A nanobody against holo-[acyl-carrier-protein] synthase

A surface that mixes arginines with aromatic rings poses a double problem: a partner must accommodate charges that prefer water while covering nonpolar groups that avoid it. Bacterial holo-[acyl-carrier-protein] synthase presents such a site, largely helical, to the nanobody examined here. All structures and outcomes are computed predictions, and none is confirmed by experiment.

Target sequence: MIYGVGTDLIEIRRVERVLARYGERFARRILCEPELARFRRHRQPAAYLAKRFAAKEAFTKALGTGIHAPANWHGVWVHNLRSGKPVLDFSPALRELLEARGIGRSHLSLSDERELASATVVLEFDPGAAA

Starting nanobody: QVQLQESGGGLVQAGGSLRLSCAASGYISSFLLVAWYRQAPGKEREFVAAIDWDGDIDYADSVKGRFTISRDNAKNTVYLQMNSLKPEDTAVYYCAALEYRAGRLYDYWGQGTQVTVSS

A model of the two together, with the target as the first chain:
């Protein structure tokens, strides 16, 4: 059973402008350390950052909280499986919140075109939860 | 619309101190980061210091140990304490802020305040 769905779009040019002005100072606000390490080596850093920005926004919309602790910029992050599939990871505090709400699974889809990065997040109730 | 207003600039002798203020018309605690930049005549604008939403601080190498950035959320103000000033610190100092609100990024700049360090 679906707990919630969130989607987000962001202009890559807007992220690019902000990144040019603030550099890694901006990237560190959005990215957790594993994401930041990959950002530094990425061929298209603005698009990379824009997708993570959109993913975190979409997640908090699906959760229904917006960006609020523990669901803040560093409480959730994206990593890629060996297949390249992006998935969400969570801080211990955020895992506790998700468990308390009976949320057992999350799904993430990312896309970008020249102008836009997009993300969609689906949160599911734990199949074993007494909903 | 958020407005940033710098103050505290002026003329000071080398080795002296100044404190710059950047007052915001909105809640400064909602900013992802607030930064000081400076621009000397004929040069590109350069980074000086930043403080972010969670209090993390960053300095340019040229000012480390001499400048201190801080903020007062109750007064919606970010400060730059500048000690051991050198003639090379002479520039217009700009406050900049990055705000995340309602799914969008907003970028604000102040008009600048002149700092002149005489030898």
């Amino acid at each position: 059973m679906i707990y919630g769905v969130g989607t987000d779009l962001i202009e890559i040019r807007r992220v690019e402008r902000v990144l040019a002005r603030y550099g890694e100072r901006f990237a560190r606000r959005i990215l957790c350390e594993p994401e930041l390490a990959r950002f530094r080596r990425h061929r298209q850093p603005a698009a990379y950052l824009a997708k993570r920005f959109a993913a975190k926004e979409a997640f908090t919309k699906a959760l229904g909280t917006g960006i609020h602790a523990p669901a803040n910029w560093h409480g959730v992050w994206v990593h890629n499986l060996r297949s390249g599939k992006p998935v969400l990871d969570f801080s211990p505090a955020l895992r506790e919140l998700l468990e308390a709400r009976g949320i057992g699974r999350s799904h993430l889809s990312l896309s970008d075109e020249r102008e836009l990065a997009s993300a969609t997040v689906v949160l599911e109730f734990d199949p074993g939860a007494a909903a | 619309q958020v407005q940033l207003q710098e103050s505290g600039g002026g003329l000071v002798q080398a080795g002296g101190s100044l404190r710059l203020s950047c007052a915001a018309s909105g809640y400064i605690s909602s900013f992802l980061l607030v930064a000081w930049y400076r621009q000397a005549p004929g040069k590109e604008r350069e980074f000086v210091a930043a403080i972010d939403w969670d209090g993390d601080i960053d300095y340019a190498d040229s000012v480390k140990g001499r400048f201190t950035i801080s903020r007062d959320n109750a007064k919606n103000t970010v400060y730059l304490q500048m000690n051991s000033l050198k003639p090379e610190d002479t520039a217009v100092y700009y406050c900049a802020a990055l705000e995340y609100r309602a799914g969008r990024l907003y970028d604000y700049w102040g008009q600048g305040t002149q700092v002149t360090v005489s030898s």

Numbering is sequential along each chain and follows no antibody scheme. CDR1 to CDR3 are the nanobody's variable loops. Each round mutates the reference, the best design so far, and is compared with it.

1. Ala96Leu/Leu98Trp enlarges two CDR3 side chains. Ala96 rests against target Tyr22, and Leu98 against target Val18, Tyr22 and Phe26. Bearing these mutations, the binder is predicted to bind less strongly, and the starting design remains the reference. No reliable pose emerges, so crowding around Tyr22 is only an inference, and neither mutation can be blamed alone.

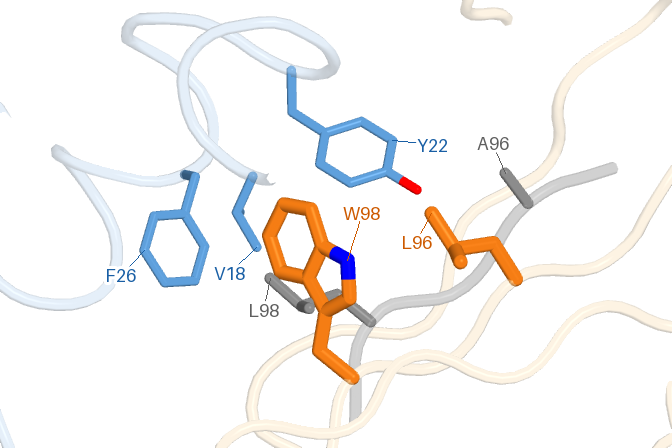
Ala96Leu/Leu98Trp, with old side chains in gray, new ones in orange, and target Val18, Tyr22 and Phe26 in blue. Each close-up shows one of several predicted models, with close polar atoms joined by dashes; a bond that most other predictions lack is treated as absent in the text.

2. Asp107Ala removes a CDR3 carboxylate that forms a salt bridge with target Arg21 and a hydrogen bond with target Tyr22. The predicted effect on binding is strongly detrimental, and the mutation is dropped. The variant cannot be placed on the target with confidence. A methyl group may be a poor neighbor for the polar ends of these target residues.

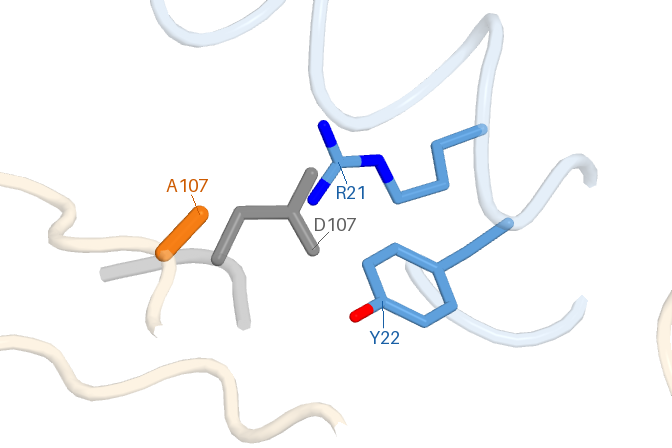
Asp107Ala beside target Arg21 and Tyr22.

3. Leu33Ile moves the branch point of a CDR1 side chain that lies against target Tyr22 and Arg25. The computed consequence for complex formation is a gain, and the variant becomes the reference. Ile33 keeps those neighbors and also reaches target Phe26 and Arg29, while binder Tyr108 gains a backbone hydrogen bond to target Arg21. Since the isomers match in size, a better fit of shape is the likely cause.

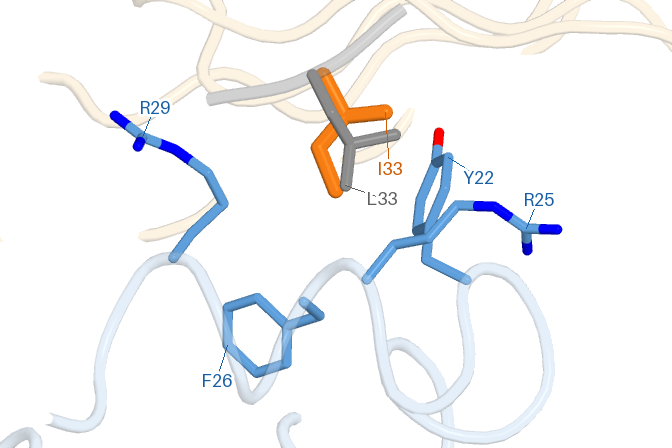
Leu33Ile among target Tyr22, Arg25, Phe26 and Arg29.

4. Trp53Asp puts a small acid in place of a CDR2 indole that leans on target Arg29. With this substitution the binder is expected to bind more strongly, and the mutation is carried forward. Asp53 forms a salt bridge with Arg29, although the backbone bond of binder Tyr108 is lost. At this position, pairing the arginine's charge appears to be worth more than covering it with a ring.

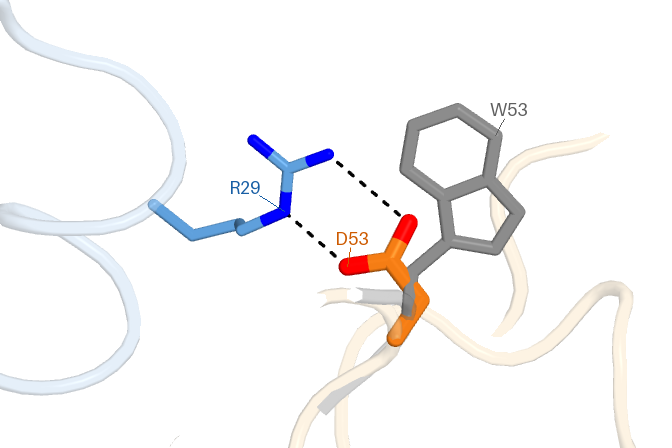
Trp53Asp next to target Arg29.

5. Asp52Ser/Asp107Ser exchanges two carboxylates for hydroxyls. Asp52 in CDR2 touches target Arg29, and Asp107 bonds to target Arg21 and Tyr22. The modelled effect on binding is favorable, and both serines enter the reference. Each only grazes the target, but the backbone bond from binder Tyr108 to Arg21 returns. The salt bridge at 107 is thus dispensable in this setting. Serine may preserve a polarity that alanine lacks, though the contributions of the two mutations cannot be separated.

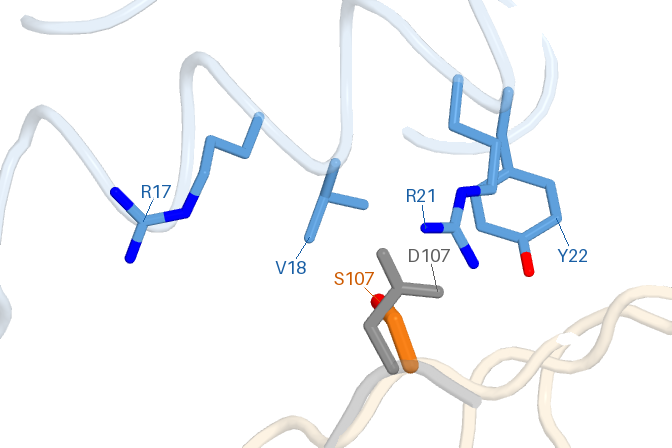
Asp107Ser with target Arg17, Val18, Arg21 and Tyr22.

6. Tyr108Phe removes the hydroxyl from a CDR3 residue linked to target Arg21 by a backbone hydrogen bond. The prediction for complex formation shows essentially no difference, so the reference keeps tyrosine. Phe108 loses that bond and only brushes target Arg21 and Tyr22, which suggests that neither the hydroxyl nor the bond contributes much.

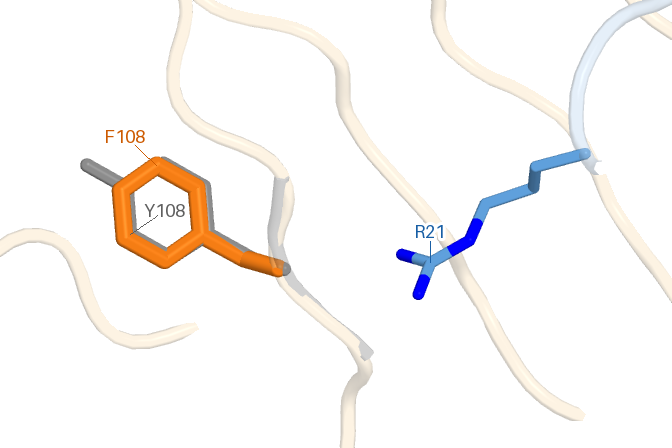
Tyr108Phe near target Arg21.

7. Asp54Trp/Ala97Phe introduces aromatic rings into CDR2 and CDR3. Asp54 lies against target Arg29, and Ala97 makes a backbone hydrogen bond to target Tyr22. So modified, the binder is predicted to bind less strongly, and the pair is set aside. Trp54 touches target Arg29 and His74, and Phe97 keeps the backbone bond. Lost negative charge or poorly accommodated bulk may outweigh the added contact.

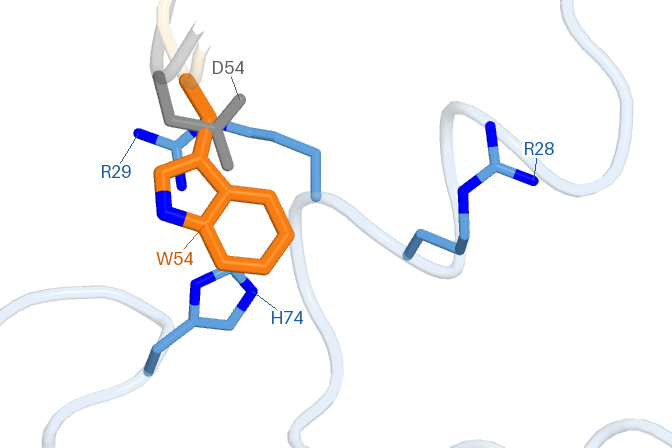
Asp54Trp with target Arg28, Arg29 and His74.

8. Asp53Ser/Asp54Asn neutralizes adjacent CDR2 acids, the first paired with target Arg29 and the second resting against it. The computed effect on binding is detrimental, and both aspartates stay. Ser53 hydrogen-bonds to Arg29, and Asn54 still touches it. Because contact persists, the probable deficit is electrostatic: neutral polar groups attract an arginine less than carboxylates do.

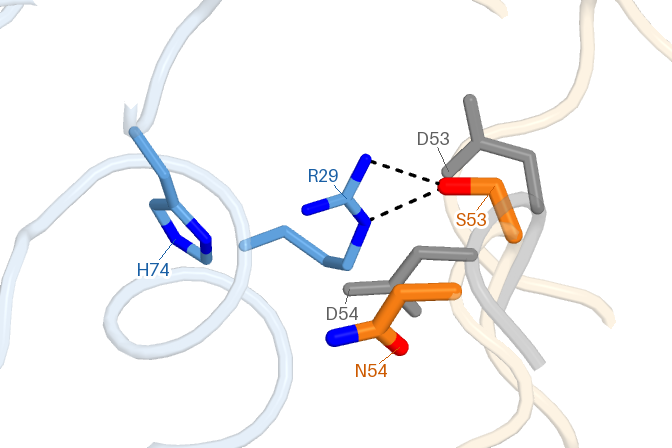
Asp53Ser/Asp54Asn beside target Arg29 and His74.

9. Leu32Asp/Gly103Lys adds a charge to both CDR1 and CDR3. Leu32 contacts target Arg29, while Gly103 skims target Phe53 and Glu57. The predicted consequence for complex formation is a large loss, and the reference stands. Neither new residue holds a stable contact with the target, and binder Tyr100 acquires target Phe26 and Arg29 as partners. This suggests a shifted pose, perhaps from losing leucine's packing or glycine's backbone freedom.

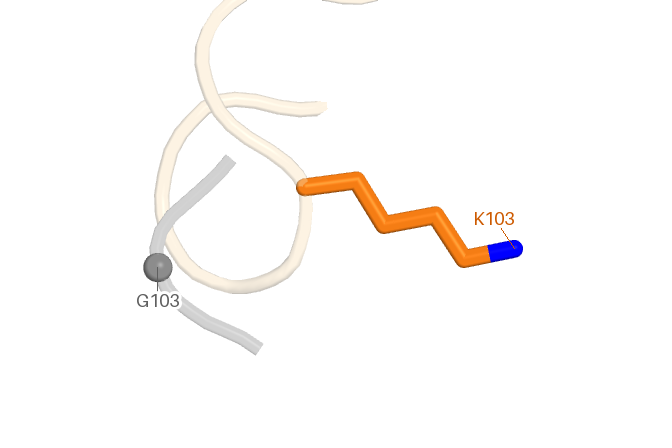
Gly103Lys, with the old binder overlaid on the new pose and no target residue near enough to draw.

10. Ala96Met lengthens the small CDR3 side chain that abuts target Tyr22. Carrying methionine, the binder is expected to bind less strongly, and alanine is retained. Met96 reaches target Arg21 as well as Tyr22, but binder Ala35 parts from Tyr22, and binder Tyr108 and Trp109 from Arg21. A larger residue here seems to displace its neighbors, a reading that also fits the leucine of round 1.

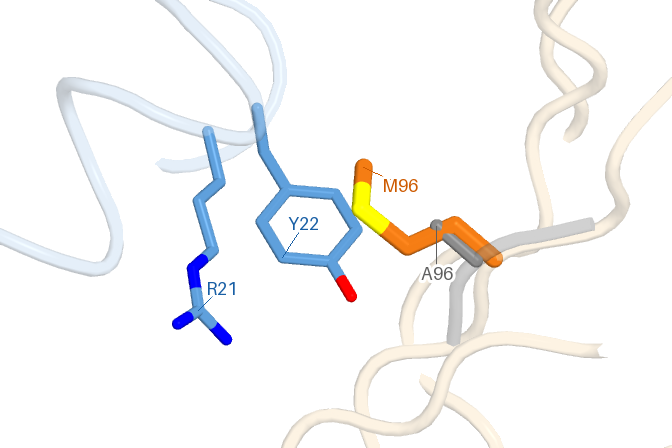
Ala96Met against target Arg21 and Tyr22.

11. Leu98Trp now comes alone. Leu98 nestles among target Val18, Tyr22 and Phe26, with a backbone hydrogen bond to Tyr22. The modelled effect on binding is severely detrimental, and leucine stays. No trustworthy pose is available to show new contacts. The mutation is unfavorable by itself in this reference, plausibly because a rigid indole cannot fit the space that leucine fills.

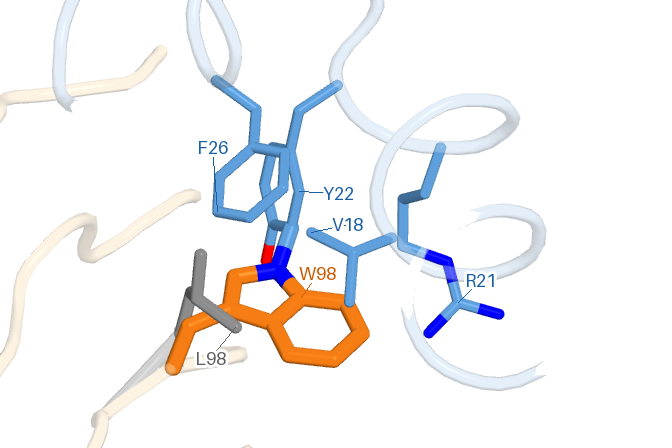
Leu98Trp among target Val18, Arg21, Tyr22 and Phe26.

12. Asp56Tyr/Tyr100Ile alters CDR2 and CDR3 together. Asp56 forms a salt bridge with target Arg28. Tyr100 lies against target Phe53, Glu57, Ile67 and Trp73 and hydrogen-bonds to Glu57. Complex formation is predicted to be about the same, and the reference is unchanged. Tyr56 rests on Arg28, and Ile100 keeps Phe53 and Trp73. Binder Asp54 takes over the pairing with Arg28, while binder Leu32 and Leu105 reach target Phe26 and Ile10, respectively. These adjustments may offset the lost polar bonds.

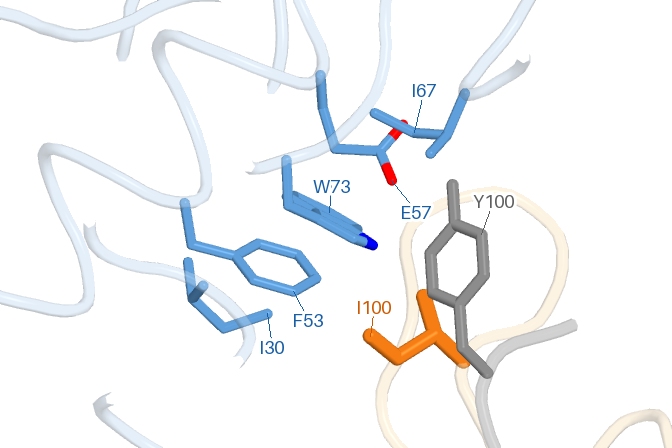
Tyr100Ile with target Ile30, Phe53, Glu57, Ile67 and Trp73.

13. Asp56Ala/Asp58Gln removes CDR2 acids that both pair with target Arg28, with Asp58 also bridging to target Arg25. With these mutations the binder is computed to bind less strongly, and neither is kept. Ala56 has no lasting contact with the target, and Gln58 offers only a hydrogen bond to Arg25. In contrast to round 12, no other acid takes up Arg28, which may explain the difference.

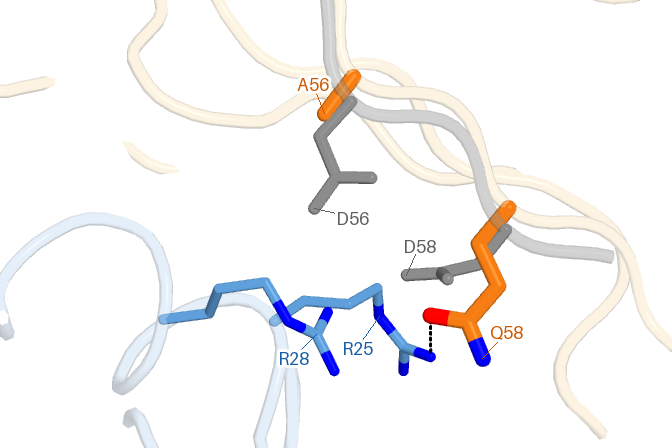
Asp56Ala/Asp58Gln facing target Arg25 and Arg28.

14. Asp54Glu/Tyr100Arg lengthens the acid beside target Arg29 and replaces the ring that meets target Phe53, Glu57, Ile67 and Trp73. The predicted effect on binding is unfavorable, so the reference holds. Glu54 forms a salt bridge with Arg29, as does Arg100 with Glu57. Arg100 still touches Ile67 and Trp73 but loses Phe53. The cost of stripping water from a charge in nonpolar surroundings may exceed the benefit of pairing it, although neither mutation is tested alone.

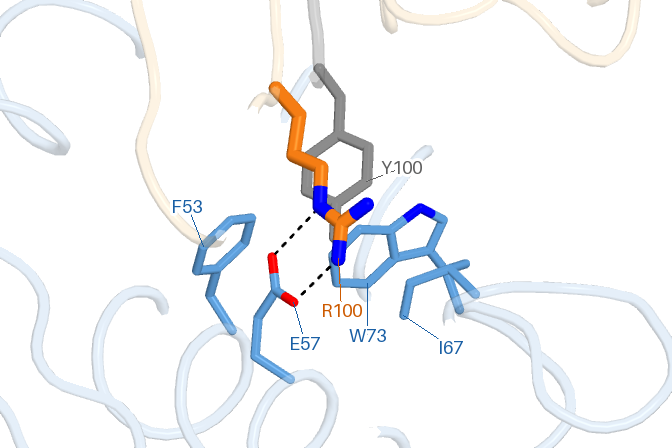
Tyr100Arg with target Phe53, Glu57, Ile67 and Trp73.

15. Ala35Val/Ala50Val adds branched bulk in CDR1 and CDR2. Ala35 sits against target Tyr22, and Ala50 scarcely reaches target Arg25. The computed consequence for complex formation is a large loss, and both alanines remain. Val35 contacts Tyr22 and Val50 contacts Arg25, but binder Ile33 loses Arg25, and binder Asp58 loses its salt bridge with target Arg28. One or both valines probably wedge the surfaces out of register.

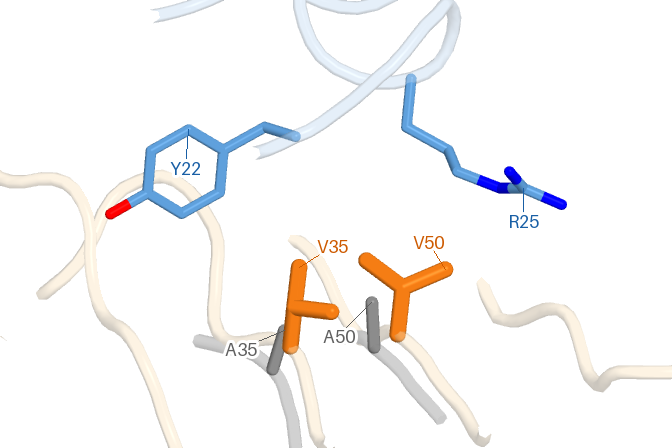
Ala35Val/Ala50Val beside target Tyr22 and Arg25.

The best design overall is the reference set in round 5, Leu33Ile/Asp52Ser/Trp53Asp/Asp107Ser. Its interface is modelled with confidence, and its predicted binding is far better than that of the starting nanobody.

Final nanobody: QVQLQESGGGLVQAGGSLRLSCAASGYISSFLIVAWYRQAPGKEREFVAAISDDGDIDYADSVKGRFTISRDNAKNTVYLQMNSLKPEDTAVYYCAALEYRAGRLYSYWGQGTQVTVSS

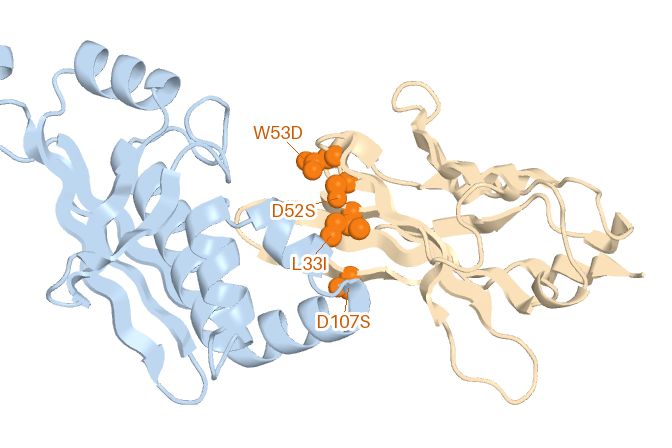
The whole final complex, with the target in pale blue, the binder in pale orange, and side chains that differ from the start as orange spheres.

Against this target, the predictions favor a closely fitted nonpolar center. Binder Ile33 and Leu98 cover target Tyr22 and Phe26 with medium-sized aliphatic side chains, and binder Leu105 extends the cover to target Phe53. Binder position 96 does best small, and 35 and 50, tested only together, also favor alanine. Position 100, facing target Phe53 and Trp73, appears to suit an uncharged, largely hydrophobic residue such as tyrosine or perhaps isoleucine.

Around this center, the predictions favor acids at binder positions 53, 56 and 58 to meet target Arg25, Arg28 and Arg29, with some latitude when a neighboring acid can substitute. Binder position 107 seems to prefer a small polar residue to alanine, but needs no charge. The changes to avoid are extra bulk around target Tyr22, neutralizing the acid pairs at binder 53/54 or 56/58, and charging binder 32 and 103 together. An added contact or salt bridge does not by itself promise stronger predicted binding.